Student: The target is the ATP synthase epsilon chain from Coprothermobacter: MTLARLVLMFRVNIISSDQMLLFEAKSVILPLVDGYMGVLPRHSPFVATLDVGLVTIKTAEDEEKNYAVAGGVASFSSGFLRIITPAVYETDDLNTFVEKLDEEYKRAHEASQRYRSIKLNP

The starting design is a 68-residue minibinder: MIEEIKKMKEDIAKEHENHSEMEVMEQINKVFDLIFESYKTGTDEEKKKYKQLKKELIELAIFVFAGN

Backbone model:
């Protein structure tokens, strides 16, 4: 029962400032900075940096769901994929998301620069 | 609990270069899980603080792994 579930599907968690999304998935495609990466239940553990792009999830119910993300980091281990991103939106229209994101990215970039300055100076 | 989460986050920020990426991510994930569990039983004021800590932990994770 539990072993068969670990072989056939895995849990997915997407965290942003205002959302936490949970799925059971058969597969996920991640927009890495160096290309797209497919994740299946038996994939080896990893931590990877995300680019702005689409996360495509094939759910346990065989539904395809698309989430635009504003970069971030993904980790996978023990049947659990976690995506941490500044912003996420359910859409397959990346152009509209990127336009909306430019306003929020400007604010987030200014905040990130302040955080880096504090960390580097103590 | 809020002070414990703050300390855990600060320790990660201070020590992350001394650990592997997988170890740092495991530490960050433990803090996220603690925030989410503590949020369930928090007062309205505590829930505001947990939401702020979540935002800060997201920013830390992005800084460590994506902020080059």
């Amino acid at each position: 029962m539990t072993l068969a579930r670990l072989v056939l599907m895995f849990r997915v968690n997407i965290i942003s400032s205002d959302q936490m999304l949970l799925f059971e998935a058969k597969s996920v495609i991640l927009p890495l900075v160096d290309g797209y990466m497919g994740v299946l239940p038996r994939h080896s553990p990893f931590v990877a940096t995300l680019d702005v792009g689409l996360v495509t999830i094939k759910t346990a119910e065989d539904e395809e769901k698309n989430y635009a993300v504003a970069g971030g980091v993904a980790s996978f281990s023990s049947g659990f994929l976690r995506i941490i991103t500044p912003a996420v939106y359910e859409t397959d229209d990346l152009n509209t998301f990127v336009e909306k994101l430019d306003e929020e990215y400007k604010r987030a970039h200014e905040a990130s620069q302040r955080y880096r300055s504090i960390k580097l100076n103590p | 609990m809020i002070e414990e989460i703050k300390k855990m986050k600060e320790d990660i920020a201070k020590e992350h270069e001394n650990h592997s990426e997988m170890e740092v991510m495991e530490q960050i994930n433990k803090v996220f899980d603690l925030i989410f569990e503590s949020y369930k039983t928090g007062t309205d004021e505590e829930k505001k603080k947990y939401k702020q800590l979540k935002k800060e932990l997201i920013e830390l994770a992005i800084f460590v792994f994506a902020g080059n």

Where do they meet?

Tutor: Binder helices 2 and 3 cover the target's strands. Binder M22, M25, F32, F36, I58 and F65 meet a nonpolar surface including target I15, M20, V47, V73 and I84, while binder N29 and D33 make polar bonds to target R82. The structures are computed, and every effect comes from a prediction model's assessment of the interface, not from measurement.

Student: Each round mutates the best design so far. What does K54I/A66I do to the starting binder?

Tutor: It brings a predicted gain, and both mutations are kept. In helix 3, I66 fits against target T49, G72 and Y105, where alanine made only glancing contact. I54 gives up lysine's hydrogen bonds to the backbone of target S16 and S17. Added burial at 66 may outweigh that, but neither mutation is tested alone.

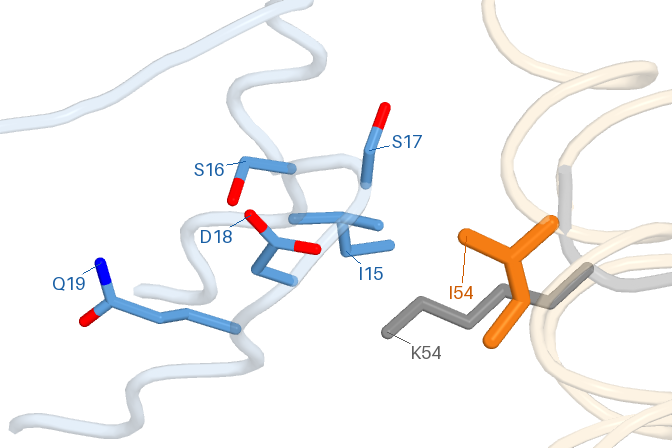
K54I near target I15, S16 and S17, with the old side chain gray, the new one orange and target residues blue. Only one of the repeated predictions is pictured each time, with dashes for its possible hydrogen bonds; the description keeps to bonds found in a majority of the models.

Student: What about I58F/I62L/F63Y/N68M?

Tutor: Predicted affinity falls sharply. F58 spreads across more of the target's strands, but L62 loses target H109 and S112, Y63 loses phenylalanine's hold around target Y115, and M68 drops a hydrogen bond to target Q113. All those lost partners lie in the target's helical end, so strand contact seems a poor substitute.

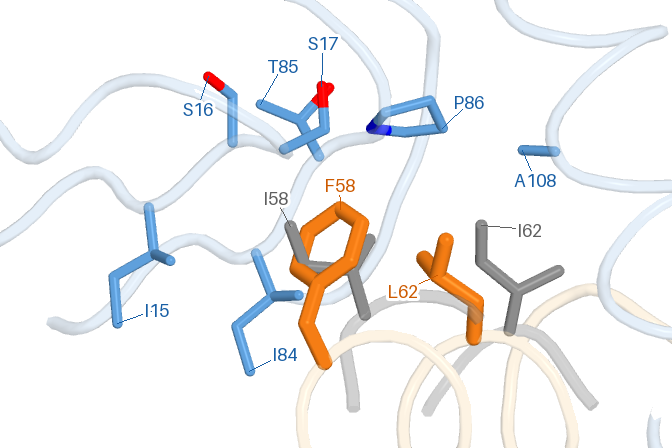
I58F/I62L near target I15, I84, P86 and A108.

Student: And F32H/E56Q/E59L/L60I?

Tutor: A large predicted loss. Binder F32 normally rests against target I15 and I84, and binder E56, E59 and L60 meet the target helix. Polar histidine may suit those isoleucines poorly, but the variant cannot be placed reliably, so its contacts are unknown.

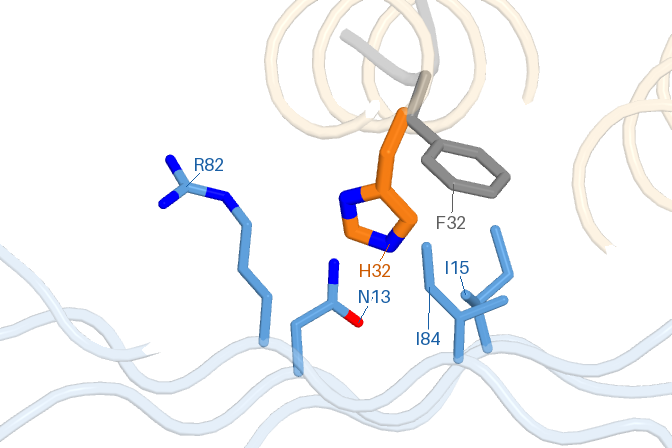
F32H near target I15, R82 and I84.

Student: How does K9R/E17S fare, in helix 1?

Tutor: It underperforms in silico. R9 fails to keep lysine's contact with target Y115, and short, neutral S17 cannot replace glutamate's salt bridge to target K119. That charge pair may help hold helix 1 against the target.

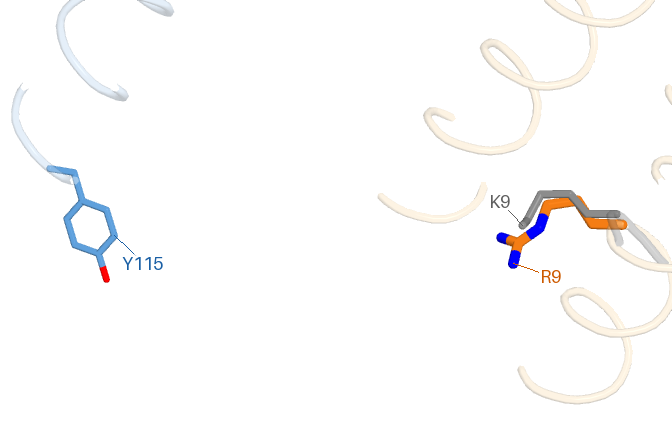
K9R beside target Y115.

Student: What happens with N29Q/E59Y?

Tutor: Predicted affinity falls steeply. In helix 2, the longer Q29 still touches target R82 but loses asparagine's hydrogen bonds to it and to target S75. Y59 keeps glutamate's contacts and adds target A108. The lost bonds or the lost negative charge could be responsible.

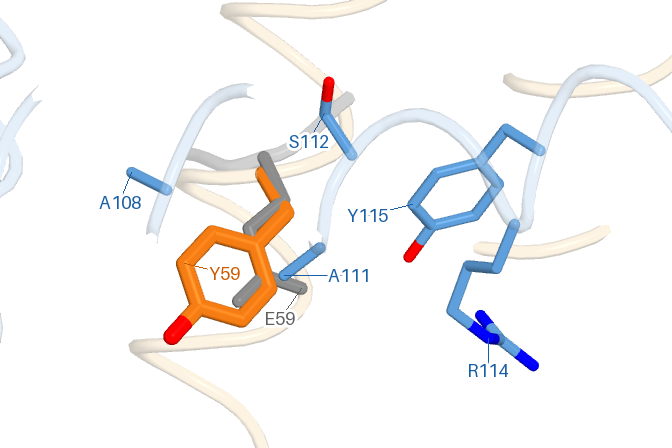
E59Y near target A108, A111, S112 and R114.

Student: And K9M/A13L/I54K/A61V?

Tutor: This outperforms the best design so far in silico, and all four mutations carry forward. L13 reaches beyond target Y115 to I118 and K119, while V61 settles against target V73 and I84, which alanine only grazed. The restored K54 regains its hydrogen bonds, and M9 merely brushes target Y115. Better nonpolar filling is a plausible reason, though the credit cannot be divided.

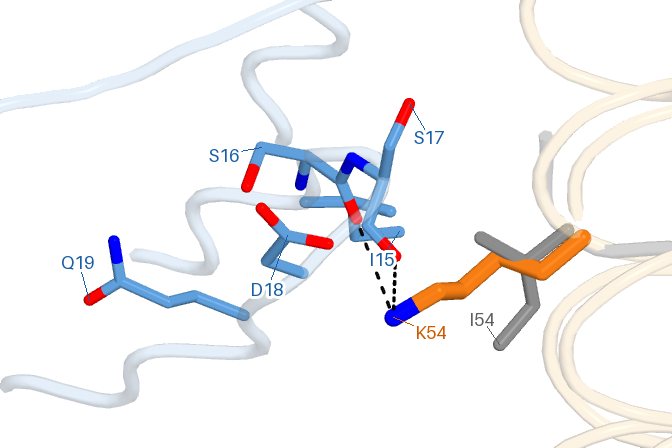
I54K near target I15, S16 and S17.

Student: From that design, what does M22N/E56V do?

Tutor: It produces a large predicted loss. Methionine in helix 2 lies against target F46 and V47, whereas the shorter, polar N22 hardly reaches V47. V56 loses a backbone hydrogen bond involving target Y115. Two separate parts of the interface appear to loosen.

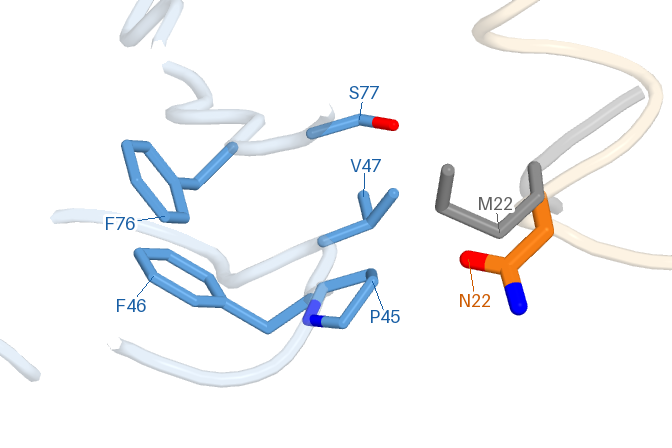
M22N near target P45, F46 and V47.

Student: What about L13Y/H16D/F63D/I66S?

Tutor: It underperforms badly in silico. Y13 and D63 lose their predecessors' contacts around target Y115, D16 loses histidine's hydrogen bond to target K119, and S66 only skims target T49. Aspartate and serine probably offer too little nonpolar surface to replace phenylalanine and isoleucine.

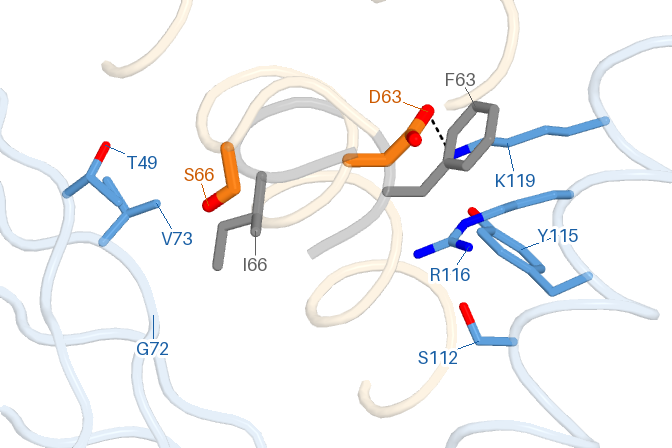
F63D/I66S near target T49, V73, Y115 and R116.

Student: And two histidines, L13H/F63H?

Tutor: Predicted affinity falls. Binder L13 and F63 both lean on target Y115 and its neighbours, but neither histidine keeps a stable contact. A ring alone seems insufficient at 63, where the more polar tyrosine also loses its grip.

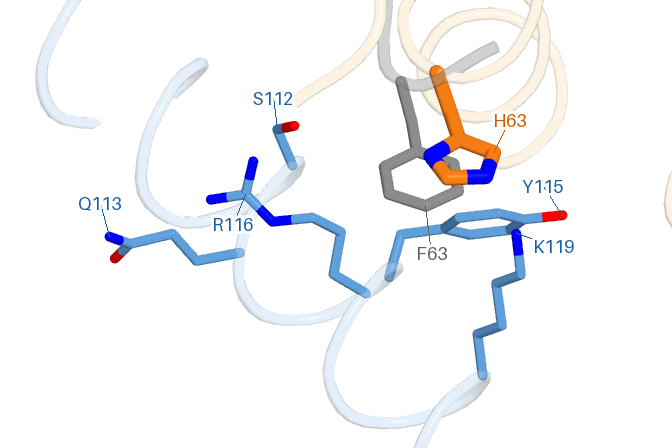
F63H near target S112, Y115 and R116.

Student: What if L13A/V61A restores the original alanines?

Tutor: The predicted loss is large. A13 no longer holds the target helix, and A61 keeps target I84 but loses V73. This suggests that the larger side chains matter as a pair, without showing which matters more.

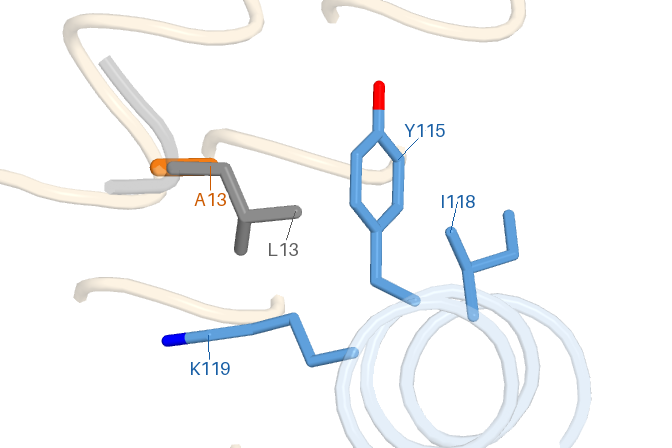
L13A near target Y115, I118 and K119.

Student: How does D33Y/E59W do?

Tutor: It underperforms by a wide margin in silico. The salt bridges from binder D33 to target R82 and from binder E59 to target R114 both vanish, and neither aromatic finds a firm replacement. Binder L13 also comes off the target helix. Acids appear to suit these arginines better than bulky rings do.

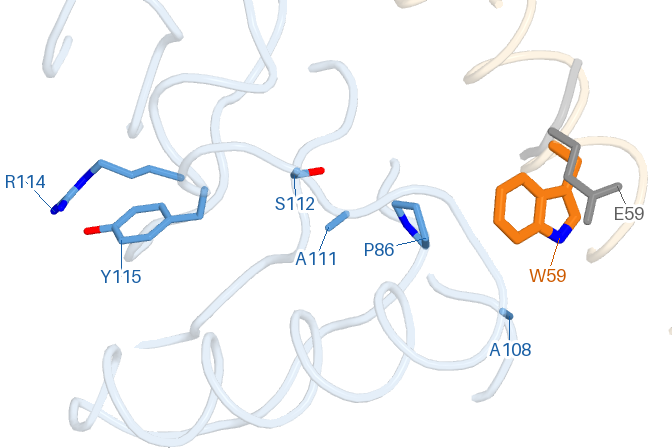
E59W near target P86, A111, S112 and R114.

Student: And M22K/M25Y/L57F/L60A?

Tutor: Predicted affinity falls a long way, and no dependable arrangement emerges. Binder M22 and M25 ordinarily cover the nonpolar patch around target V47, and binder L60 touches target Y115. Charge, crowding or lost surface could each hurt, but there are no new contacts to check.

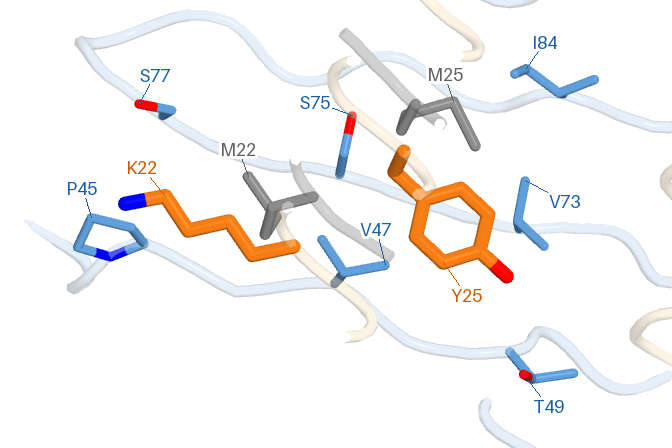
M22K/M25Y near target V47, V73, S75 and I84.

Student: What comes of H16D/N29S/E59I/V61L?

Tutor: A large predicted loss. D16 and S29 lose hydrogen bonds to target K119 and R82 respectively, and I59 cannot pair with target R114. The salt bridges from binder E17 and D33 go too. L61 keeps valine's partners, so lost polar bonds seem the likelier cause.

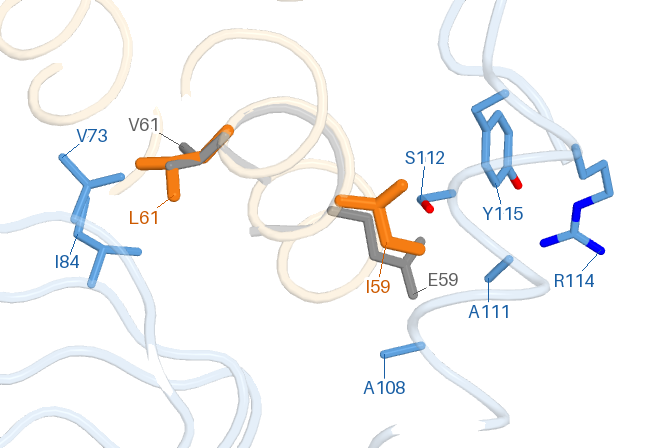
E59I/V61L near target V73, I84, A111 and R114.

Student: And L13Y/L60K?

Tutor: In silico, it underperforms severely. Both leucines nestle against target Y115, and neither replacement stays in contact. Binder H16 and E17 also release target K119. Tyrosine may be too bulky at 13, or lysine too polar at 60.

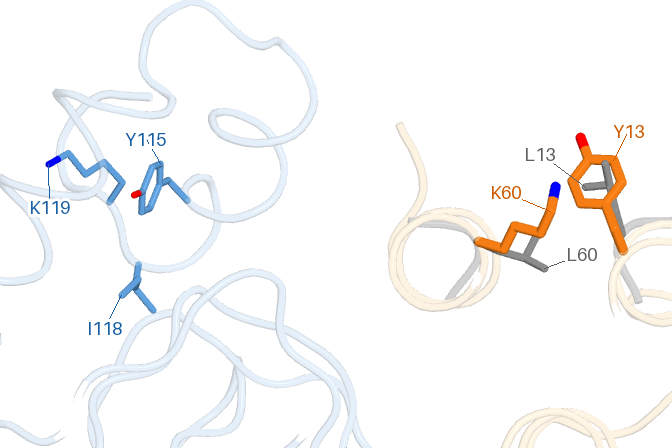
L13Y/L60K near target Y115, I118 and K119.

Student: What about L13A/Y39M/K54V/N68Q?

Tutor: Predicted affinity is about unchanged, and the mutations are not kept. A13 retains only target Y115, V54 loses its hydrogen bonds to the target backbone, and Q68 loses one to target R116. Position 39 has no lasting contact either way. The contacts don't explain this tolerance, but it hints that V61A matters in the earlier L13A/V61A loss.

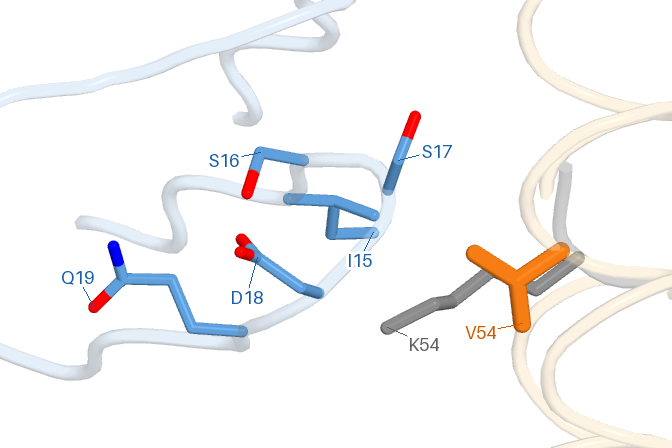
K54V near target I15, S16 and S17.

Student: How does L13R/L57F/L60A/F65A turn out?

Tutor: It gives a heavy predicted loss. Binder positions 13, 57 and 60 all lose touch with target Y115, and A65 keeps target V73 but no longer reaches V47. The alanines probably leave gaps, and R13 may be repelled by target K119.

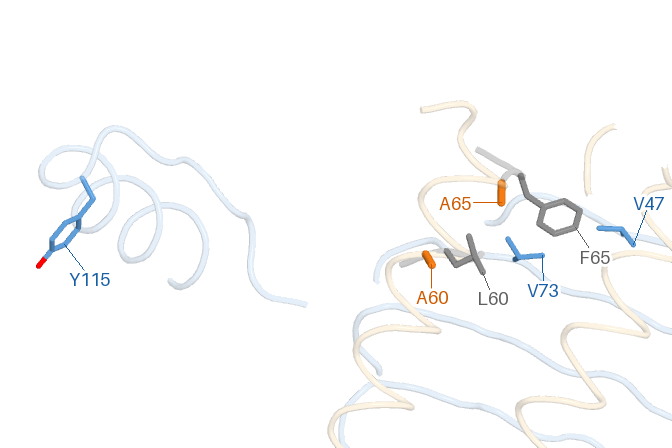
L60A/F65A near target V47, V73 and Y115.

Student: And N29F/F36V, in helix 2?

Tutor: That pair underperforms in silico. F29 adds contact with target I15 and I84 but cannot make asparagine's hydrogen bond to target R82, and binder D33 loses its salt bridge. V36 keeps target M20 but loses I15. Extra nonpolar contact apparently fails to compensate.

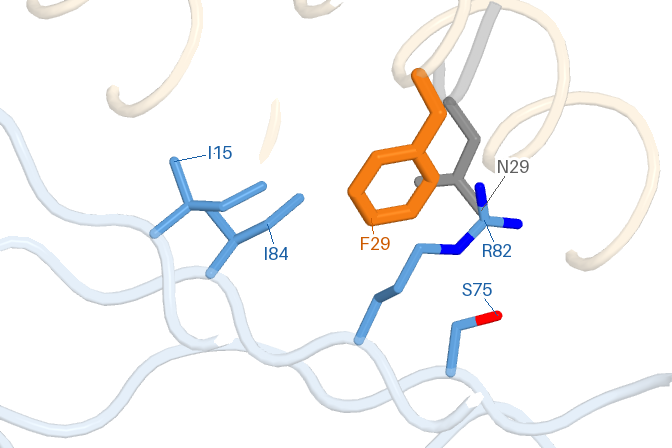
N29F near target I15, S75, R82 and I84.

Student: What does F36I/E56D do?

Tutor: It comes out about level in silico, so the best design so far stays. I36 keeps target M20 while losing I15, and D56 retains the backbone hydrogen bond with target Y115 and adds a salt bridge to R114. A smaller residue seems tolerable at 36, which points tentatively to N29F in the previous round.

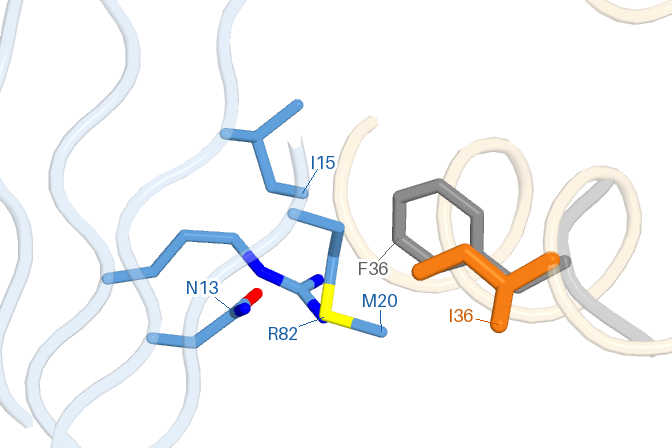
F36I near target I15 and M20.

Student: And K54V/E56Y/I58F/I62F?

Tutor: Predicted affinity falls sharply, and the binder shifts position. F62 loses isoleucine's contacts with target P86, A108, H109 and S112, while V54 and Y56 lose hydrogen bonds. F58 stays by target I84. Since K54V also appears in a neutral round, crowding by the new rings is the likelier explanation.

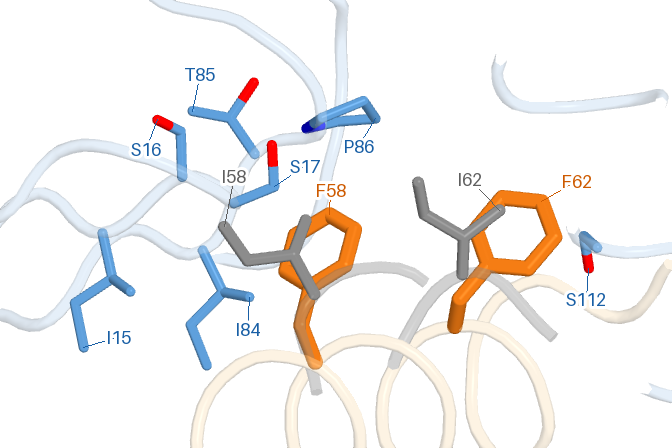
I58F/I62F near target I84, T85, P86 and S112.

Student: Which design is best overall?

Tutor: The one from the sixth round: MIEEIKKMMEDILKEHENHSEMEVMEQINKVFDLIFESYKTGTDEEKKKYKQLKKELIELVIFVFIGN

It carries K9M/A13L/A61V/A66I, with position 54 back to lysine. Its predicted gain over the start is large, and its interface is modelled with confidence.

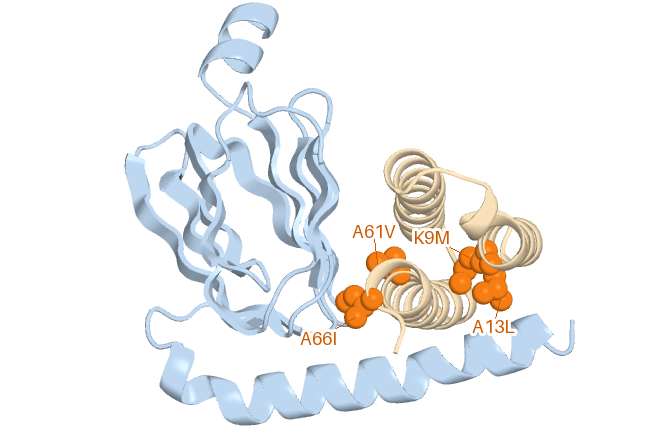
The final complex, with the target pale blue, the binder pale orange and side chains that differ from the start as orange spheres.

Student: So what does this target want from a binder?

Tutor: The predictions favor covering the target's strands and helical end together, though grouped mutations leave individual roles uncertain. On the strands, they favor nonpolar binder residues: M22, M25, F32, I58, V61, F65 and I66. Around target Y115 they favor binder L13, L60 and F63, with binder I62 spanning target P86 and the helix.

They also favor polar partners for the target's basic residues: binder N29 and D33 for R82, binder E59 for R114, and binder H16 and E17 for K119. Binder positions 36, 39, 54 and 68 look more forgiving, and either acid seems acceptable at 56. They disfavor polar replacements in the nonpolar patches, alanine at 60 or 61, removing the paired acids, and aromatic bulk at 58, 59 or 62.